How does a small protein grip a surface where greasy side chains lie right beside long, positively charged ones? That was the problem posed by this anti-sigma factor antagonist from a Syntrophomonadaceae bacterium. Its largely helical site mixed leucine, isoleucine and exposed glycines with arginine and lysine.

The target sequence was: MILEFNSAREILLVRIKGEMDMATAGQIRQSIDNRLQQEKIRYLLLDLSGVTFIDSSGIGVILGRYRNLNRTGGKAAIIKPQVVVKRVLETAGLQKLIPICDNEGECLRLLTGANH

The starting design, a 69-residue minibinder, was: MARSVREAVRAFYDALRELARRRGSEGAEEAVDVLQEEAERELDEIESEGKQGELLEQRFGRLIKIFFN

Predicted structure:
């Protein structure tokens, strides 16, 4: 499991590679939370293109960060989930709460433009 | 009658939370909390008990697949 962080102008991009499950969820959660504490982040972009598996534990990482950001006026988005992962996210209903996009540009437009 | 539907929602999400707790998954517990919050907000917008029941049955079935795998 590998995490890559990039940030600019209150946007944090987190690129996740591997599995998001009970064995990894705690580390992913803590690493994202540590970074959110270090910077003022309004928009959290989760790039899941490298994620091969997700379960309820991994869904919790996503939903927990979504709720925390929402409470402070921020927003989260999901970028490029693989087909199997996207199906799990949609079965759990995440698309009702969090935009799921094919690329970073699409998500950035939705998060920043949808505020109109 | 609204209590009956709300009691079913609470019982279902309490069961999911207990499962997540027994498995030691803080992530799954966190998922249950957020998903319950969203479900209760949707019920506040629906006055028909029949439509509330339909929504819950579909949602519960989907979530069982995710949490009881």
């Amino acid at each position: 499991m590998i995490l890559e962080f990039n940030s600019a102008r209150e946007i944090l991009l987190v690129r996740i590679k591997g599995e998001m499950d009970m064995a990894t969820a705690g580390q992913i959660r803590q690493s994202i939370d540590n970074r959110l504490q270090q910077e003022k982040i309004r928009y959290l972009l989760l790039d899941l293109s490298g994620v091969t598996f997700i379960d309820s534990s991994g869904i919790g990482v996503i939903l927990g960060r979504y709720r925390n950001l929402n409470r402070t006026g921020g927003k989260a988005a999901i970028i490029k989930p693989q087909v199997v992962v996207k199906r799990v996210l949609e079965t759990a209903g995440l698309q009702k709460l969090i935009p799921i996009c094919d690329n970073e540009g699409e998500c950035l437009r939705l998060l920043t433009g949808a505020n109109h | 009658m609204a209590r009956s539907v709300r009691e079913a929602v609470r019982a279902f999400y309490d069961a999911l939370r207990e499962l997540a707790r027994r498995r030691g998954s803080e992530g799954a517990e966190e998922a249950v909390d957020v998903l319950q919050e969203e479900a209760e907000r949707e019920l506040d917008e629906i006055e028909s008990e029949g439509k509330q029941g339909e929504l819950l049955e579909q949602r519960f079935g989907r979530l069982i697949k995710i949490f009881f795998n």

The binder met the site mainly through its second and third helices and the loop before the second. Each trial made substitutions in the best design so far, which I'll call the parent. Every structure and outcome here was computed, and none was measured.

Trial 1 changed R to I at position 59 and I to P at position 66, both in the third helix. Relative to the parent, predicted binding deteriorated sharply, and no reliable complex emerged. Binder R59 had sat near the target's like-charged K96, while I66 had rested against target S56, T91 and A92. Proline lacks the backbone NH that a helix needs, so it may have outweighed any relief from repulsion.

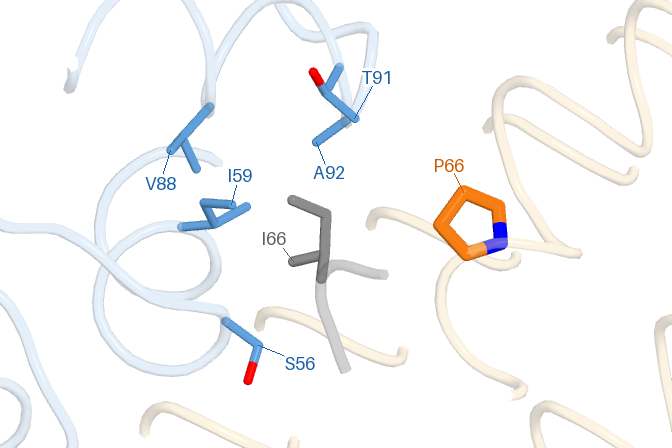
I to P at position 66, overlaid on the parent's pose near target S56, T91 and A92, with the old side chain gray, the new one orange and target residues blue. These views use one predicted model apiece and draw its polar contacts as dashes; the text goes by what most predictions agree on, which may be fewer bonds.

Trial 2 changed E to S at position 30 and I to V at position 66. With these in place, the binder was predicted to bind far worse, with no dependable pose. Binder E30, in the second helix, had lain over target G64 and formed a salt bridge with R65. Serine offered neither that reach nor that charge, and valine shortened the side chain at 66. Either loss could have mattered.

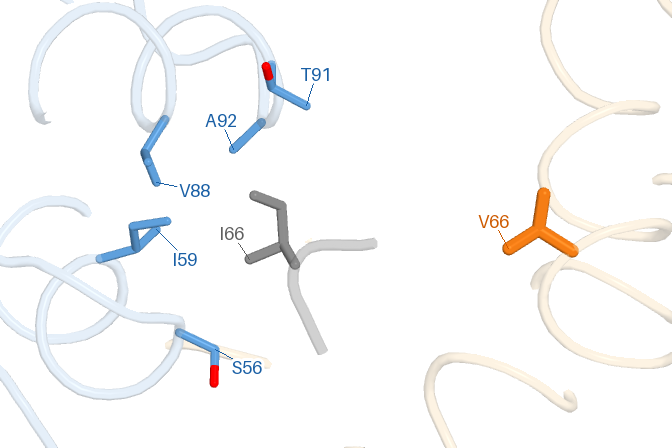
I to V at position 66, overlaid on the parent's pose near target S56, T91 and A92.

In trial 3, E to D at position 30 and F to W at position 67 made predicted binding far weaker, leaving the pose uncertain. Aspartate kept the charge but held it one carbon closer to the backbone, perhaps too far from target R65. Tryptophan, meanwhile, enlarged a third-helix ring that had rested on target S56.

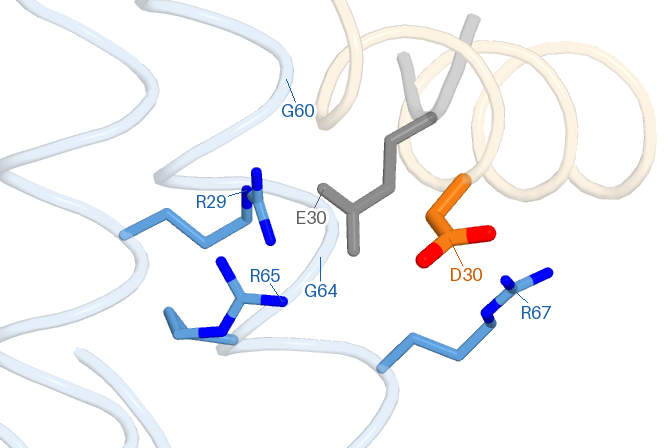
E to D at position 30, overlaid on the parent's pose near target G64, R65 and R67.

Trial 4 brought A to T at position 31 and L to N at position 63. Computed binding fell steeply, and the binder could not be placed with confidence. Its A31 had touched target I59, and its L63, on the third helix, had touched target A92. Both nonpolar contacts were handed to polar side chains, which are costly to bury without hydrogen-bond partners.

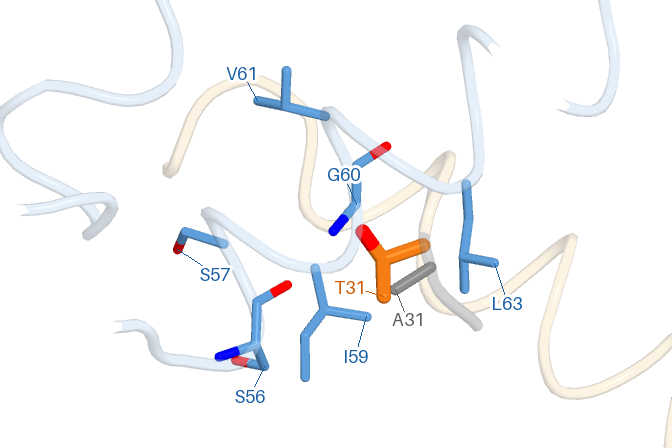
A to T at position 31, overlaid on the parent's pose near target I59, G60 and L63.

With trial 5's R to K at position 23 and S to N at position 25, the binder was expected to bind better, and this became the parent. Binder position 23, in the first helix, only grazed target M22 before and after. In the loop, N25 lay against M22 and hydrogen-bonded to target S57, just as serine had. These contacts did not explain the gain.

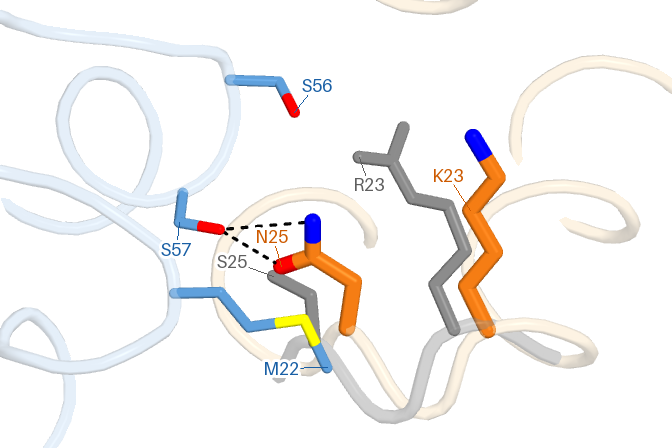
S to N at position 25 and R to K at position 23, with target M22, S56 and S57.

In trial 6, E to D at position 30 and V to A at position 32 made predicted binding much weaker, with no trustworthy pose. The parent's E30 had covered target G60 and G64 while pairing with R65, whereas its V32 had no lasting target contact. That cast suspicion on aspartate's short reach again, although alanine might have disturbed the binder's own packing.

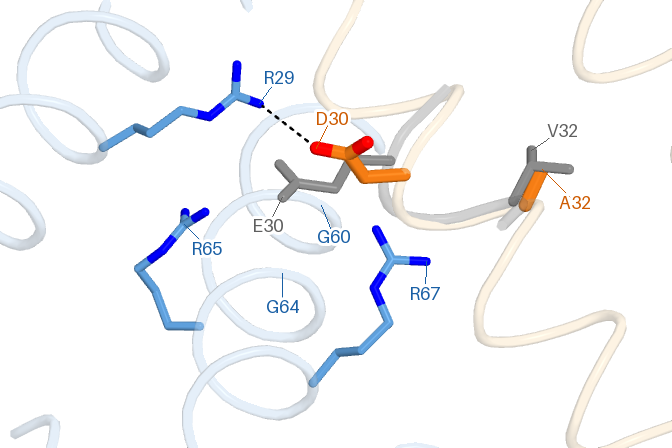
E to D at position 30 and V to A at position 32, with target G60, G64 and R65.

Trial 7 changed V to I at position 34 and E to S at position 38, both in the second helix. Predicted binding deteriorated badly, and no clear pose remained. Binder V34 had nestled among target L63, Y66 and R67, and E38 had leaned on target L97. Isoleucine's extra carbon may have overfilled a snug space, though this trial could not separate that from the shortening at 38.

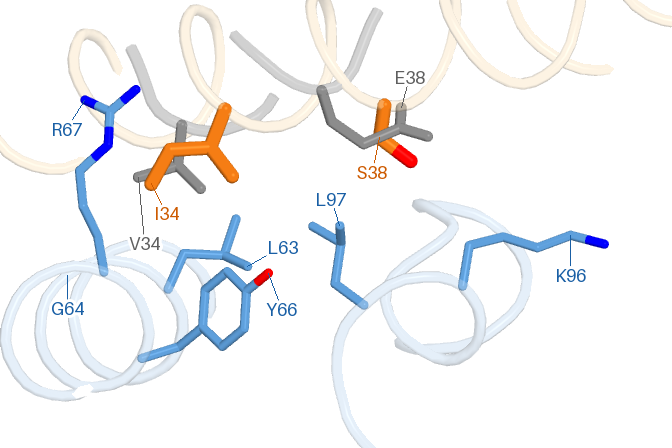
V to I at position 34 and E to S at position 38, with target L63, Y66, R67 and L97.

With A to R at position 28 and E to W at position 30, the trial 8 binder was modelled as binding far worse and had no convincing placement. Its A28 had sat against target S56, where arginine probably lacked room. Tryptophan gave up the salt bridge to target R65 and brought a bulky ring to the glycine-lined helix face.

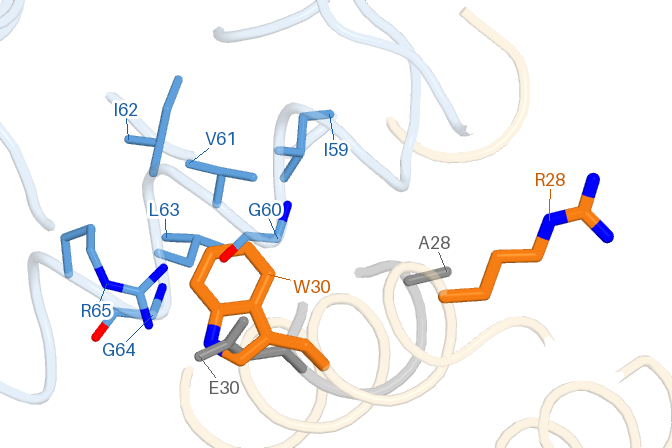
E to W at position 30 and A to R at position 28, overlaid on the parent's pose near target G60, G64 and R65.

In trial 9, G to D at position 27 and E to S at position 38 made predicted binding about the same, so the parent stayed. Binder G27, early in the second helix, had only brushed the target. Aspartate met target A25, S57 and V61 and formed a salt bridge with R29, while S38 still touched target L97. Elsewhere, binder E42 replaced E54 as the partner of target K96, and binder E30 left target G60, so gains and losses may have cancelled. Serine at 38 was tolerated here, pointing toward isoleucine as the trouble in trial 7.

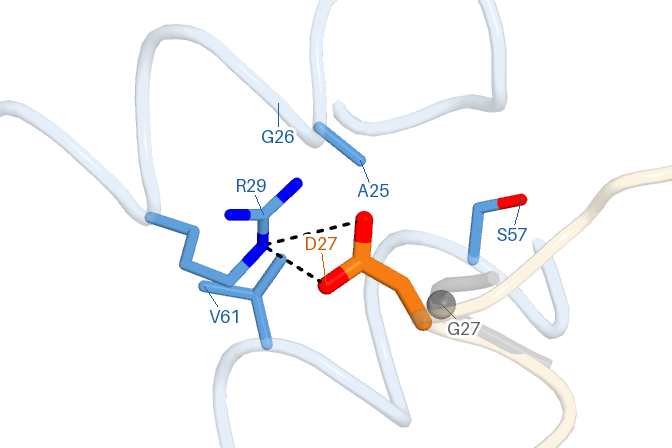
G to D at position 27, with target A25, R29, S57 and V61.

Trial 10 combined G to D at position 27 with A to G at position 28. Predicted binding improved, and both were carried forward. Binder D27 took over the salt bridge with target R29 from binder E26 and lay against target S57, G60 and V61. G28 barely reached target S56, but binder N25 gained a hydrogen bond there. Binder E30 left target G60 and added a salt bridge to R67, while binder E54 lost target K96. Removing a methyl group perhaps let the helix settle differently, but neither substitution was tested alone.

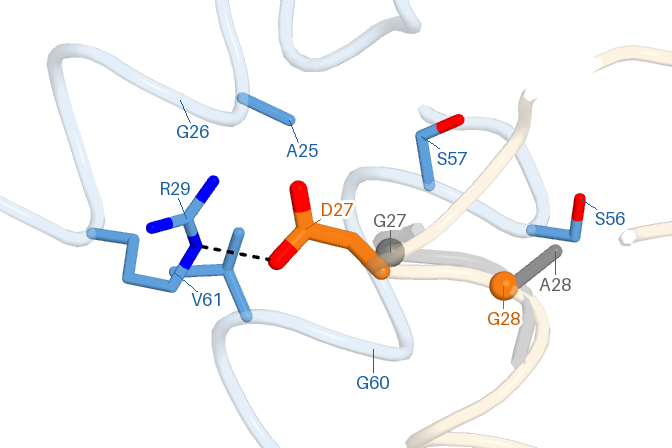
G to D at position 27 and A to G at position 28, with target R29, S56, S57 and V61.

With E to K at position 38 and L to Y at position 55 in trial 11, the binder was predicted to bind much worse, and its pose became unreliable. Binder E38 had touched target L97, next to K96, so lysine plausibly brought repulsion. Binder L55, in a loop, had made no consistent target contact, but tyrosine there could have affected the fold.

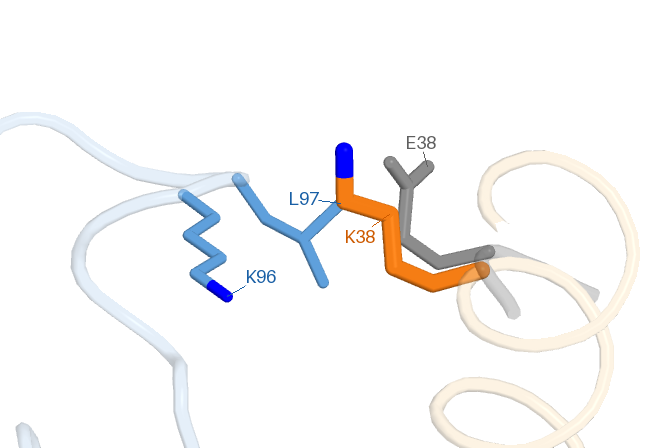
E to K at position 38, with target K96 and L97.

In trial 12, E to Q at position 30 and L to V at position 35 made computed binding far weaker, without a credible pose. Glutamine preserved the length of binder E30 but not the charge that had paired with target R65 and R67. Valine, shorter and less suited to a helix, may also have weakened the contact between binder L35 and target L63.

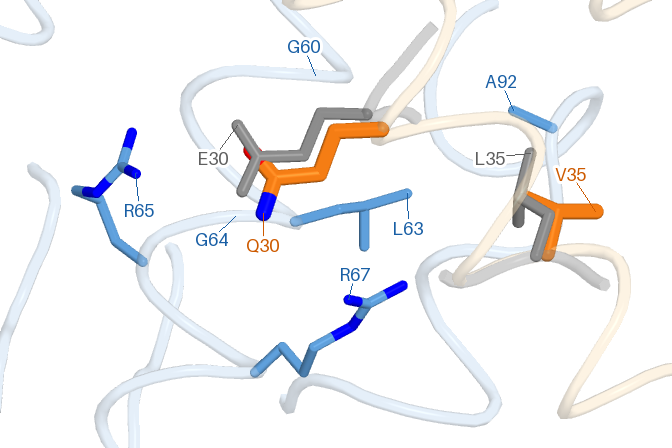
E to Q at position 30 and L to V at position 35, with target L63, R65 and R67.

Trial 13 changed E to D at position 38 and L to N at position 63. Predicted binding deteriorated, though a pose survived. Binder D38 still touched target L97, but N63 lost leucine's contact with target A92. Binder I66 picked up target I59, and binder R62 came near the like-charged target K96. The lost nonpolar contact seemed the likeliest cost.

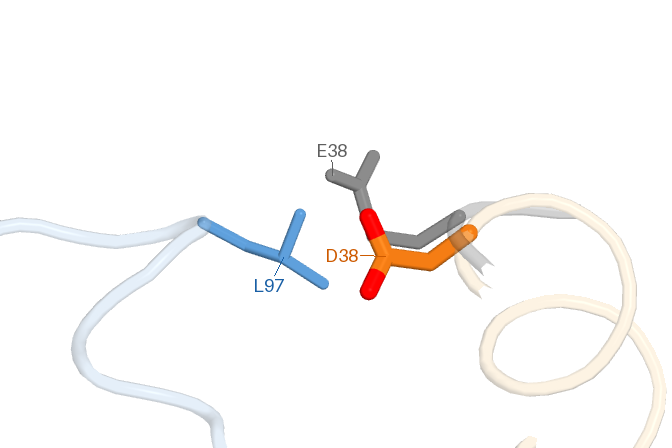
E to D at position 38, with target L97.

With A to L at position 31 and E to Q at position 38, the trial 14 binder was expected to bind far worse and found no secure pose. Glutamine was a modest change beside target L97. Leucine added considerable bulk where binder A31 had met target I59, suggesting that space there, as well as polarity, mattered.

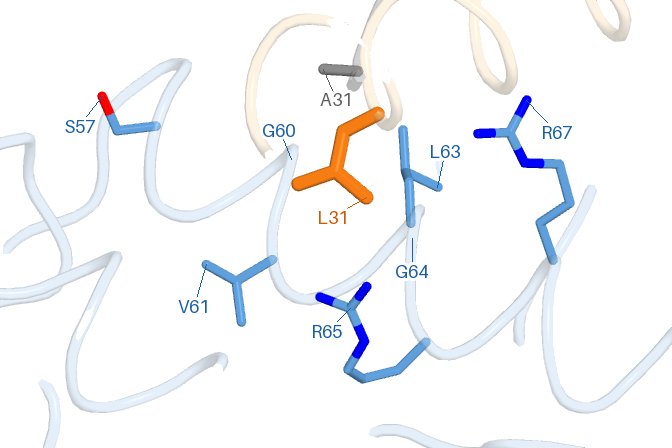
A to L at position 31, overlaid on the parent's pose near target G60, L63 and G64.

In trial 15, E to S at position 38 and F to V at position 60 made predicted binding stronger, and both were kept. Binder S38 retained the contact with target L97, and third-helix position 60 had no steady target contact either way. Binder R62 gained a hydrogen bond to the backbone of target T91, despite also nearing K96. Valine may have repositioned that helix from within, but its share of the gain was unresolved.

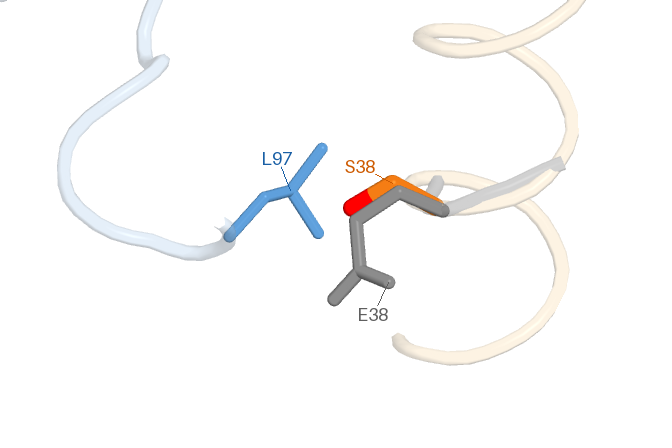
E to S at position 38, with target L97.

Trial 16 changed N to I at position 25 and A to E at position 31. Predicted binding deteriorated greatly, with no well-defined pose. Isoleucine could not make the side-chain hydrogen bonds available to binder N25 at target S56 and S57. Glutamate probably forced both bulk and charge against target I59.

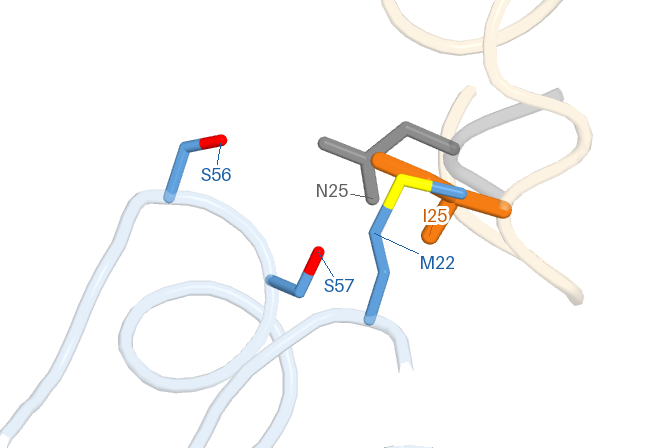
N to I at position 25, overlaid on the parent's pose near target M22, S56 and S57.

The best design overall came from trial 15 and was predicted to bind far better than the start, through a confidently modelled interface. It carried K23, N25, D27, G28, S38 and V60.

Its sequence was: MARSVREAVRAFYDALRELARRKGNEDGEEAVDVLQESAERELDEIESEGKQGELLEQRVGRLIKIFFN

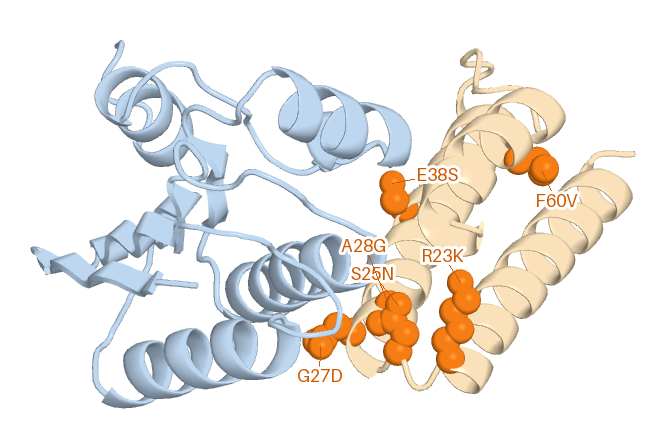
The final complex, with the target pale blue, the binder pale orange and side chains that differ from the start as orange spheres.

So what did this target want? With substitutions always made in pairs, the lessons remained inferences. The predictions favored small, nonpolar residues along the binder's second helix: alanine at 31 against target I59, valine at 34 among target L63, Y66 and R67, and little or no side chain at 28. They also favored keeping binder L35 on target L63, and binder L63, I66 and F67 across the patch formed by target S56, T91 and A92.

Around that core, they favored a hydrogen-bonding residue at binder position 25 for the target's serines, aspartate at 27 for target R29, and glutamate at 30, with both the length and the charge to engage target R65 and R67. Binder E37 also paired with target R67, and binder E42 and E54 with target K96, while position 38 could accept serine. The things to avoid were bulk at 28, 31 or 34, polar replacements at nonpolar contacts, proline in the third helix, further positive charge near target K96, and shortening or neutralizing the binder's E30.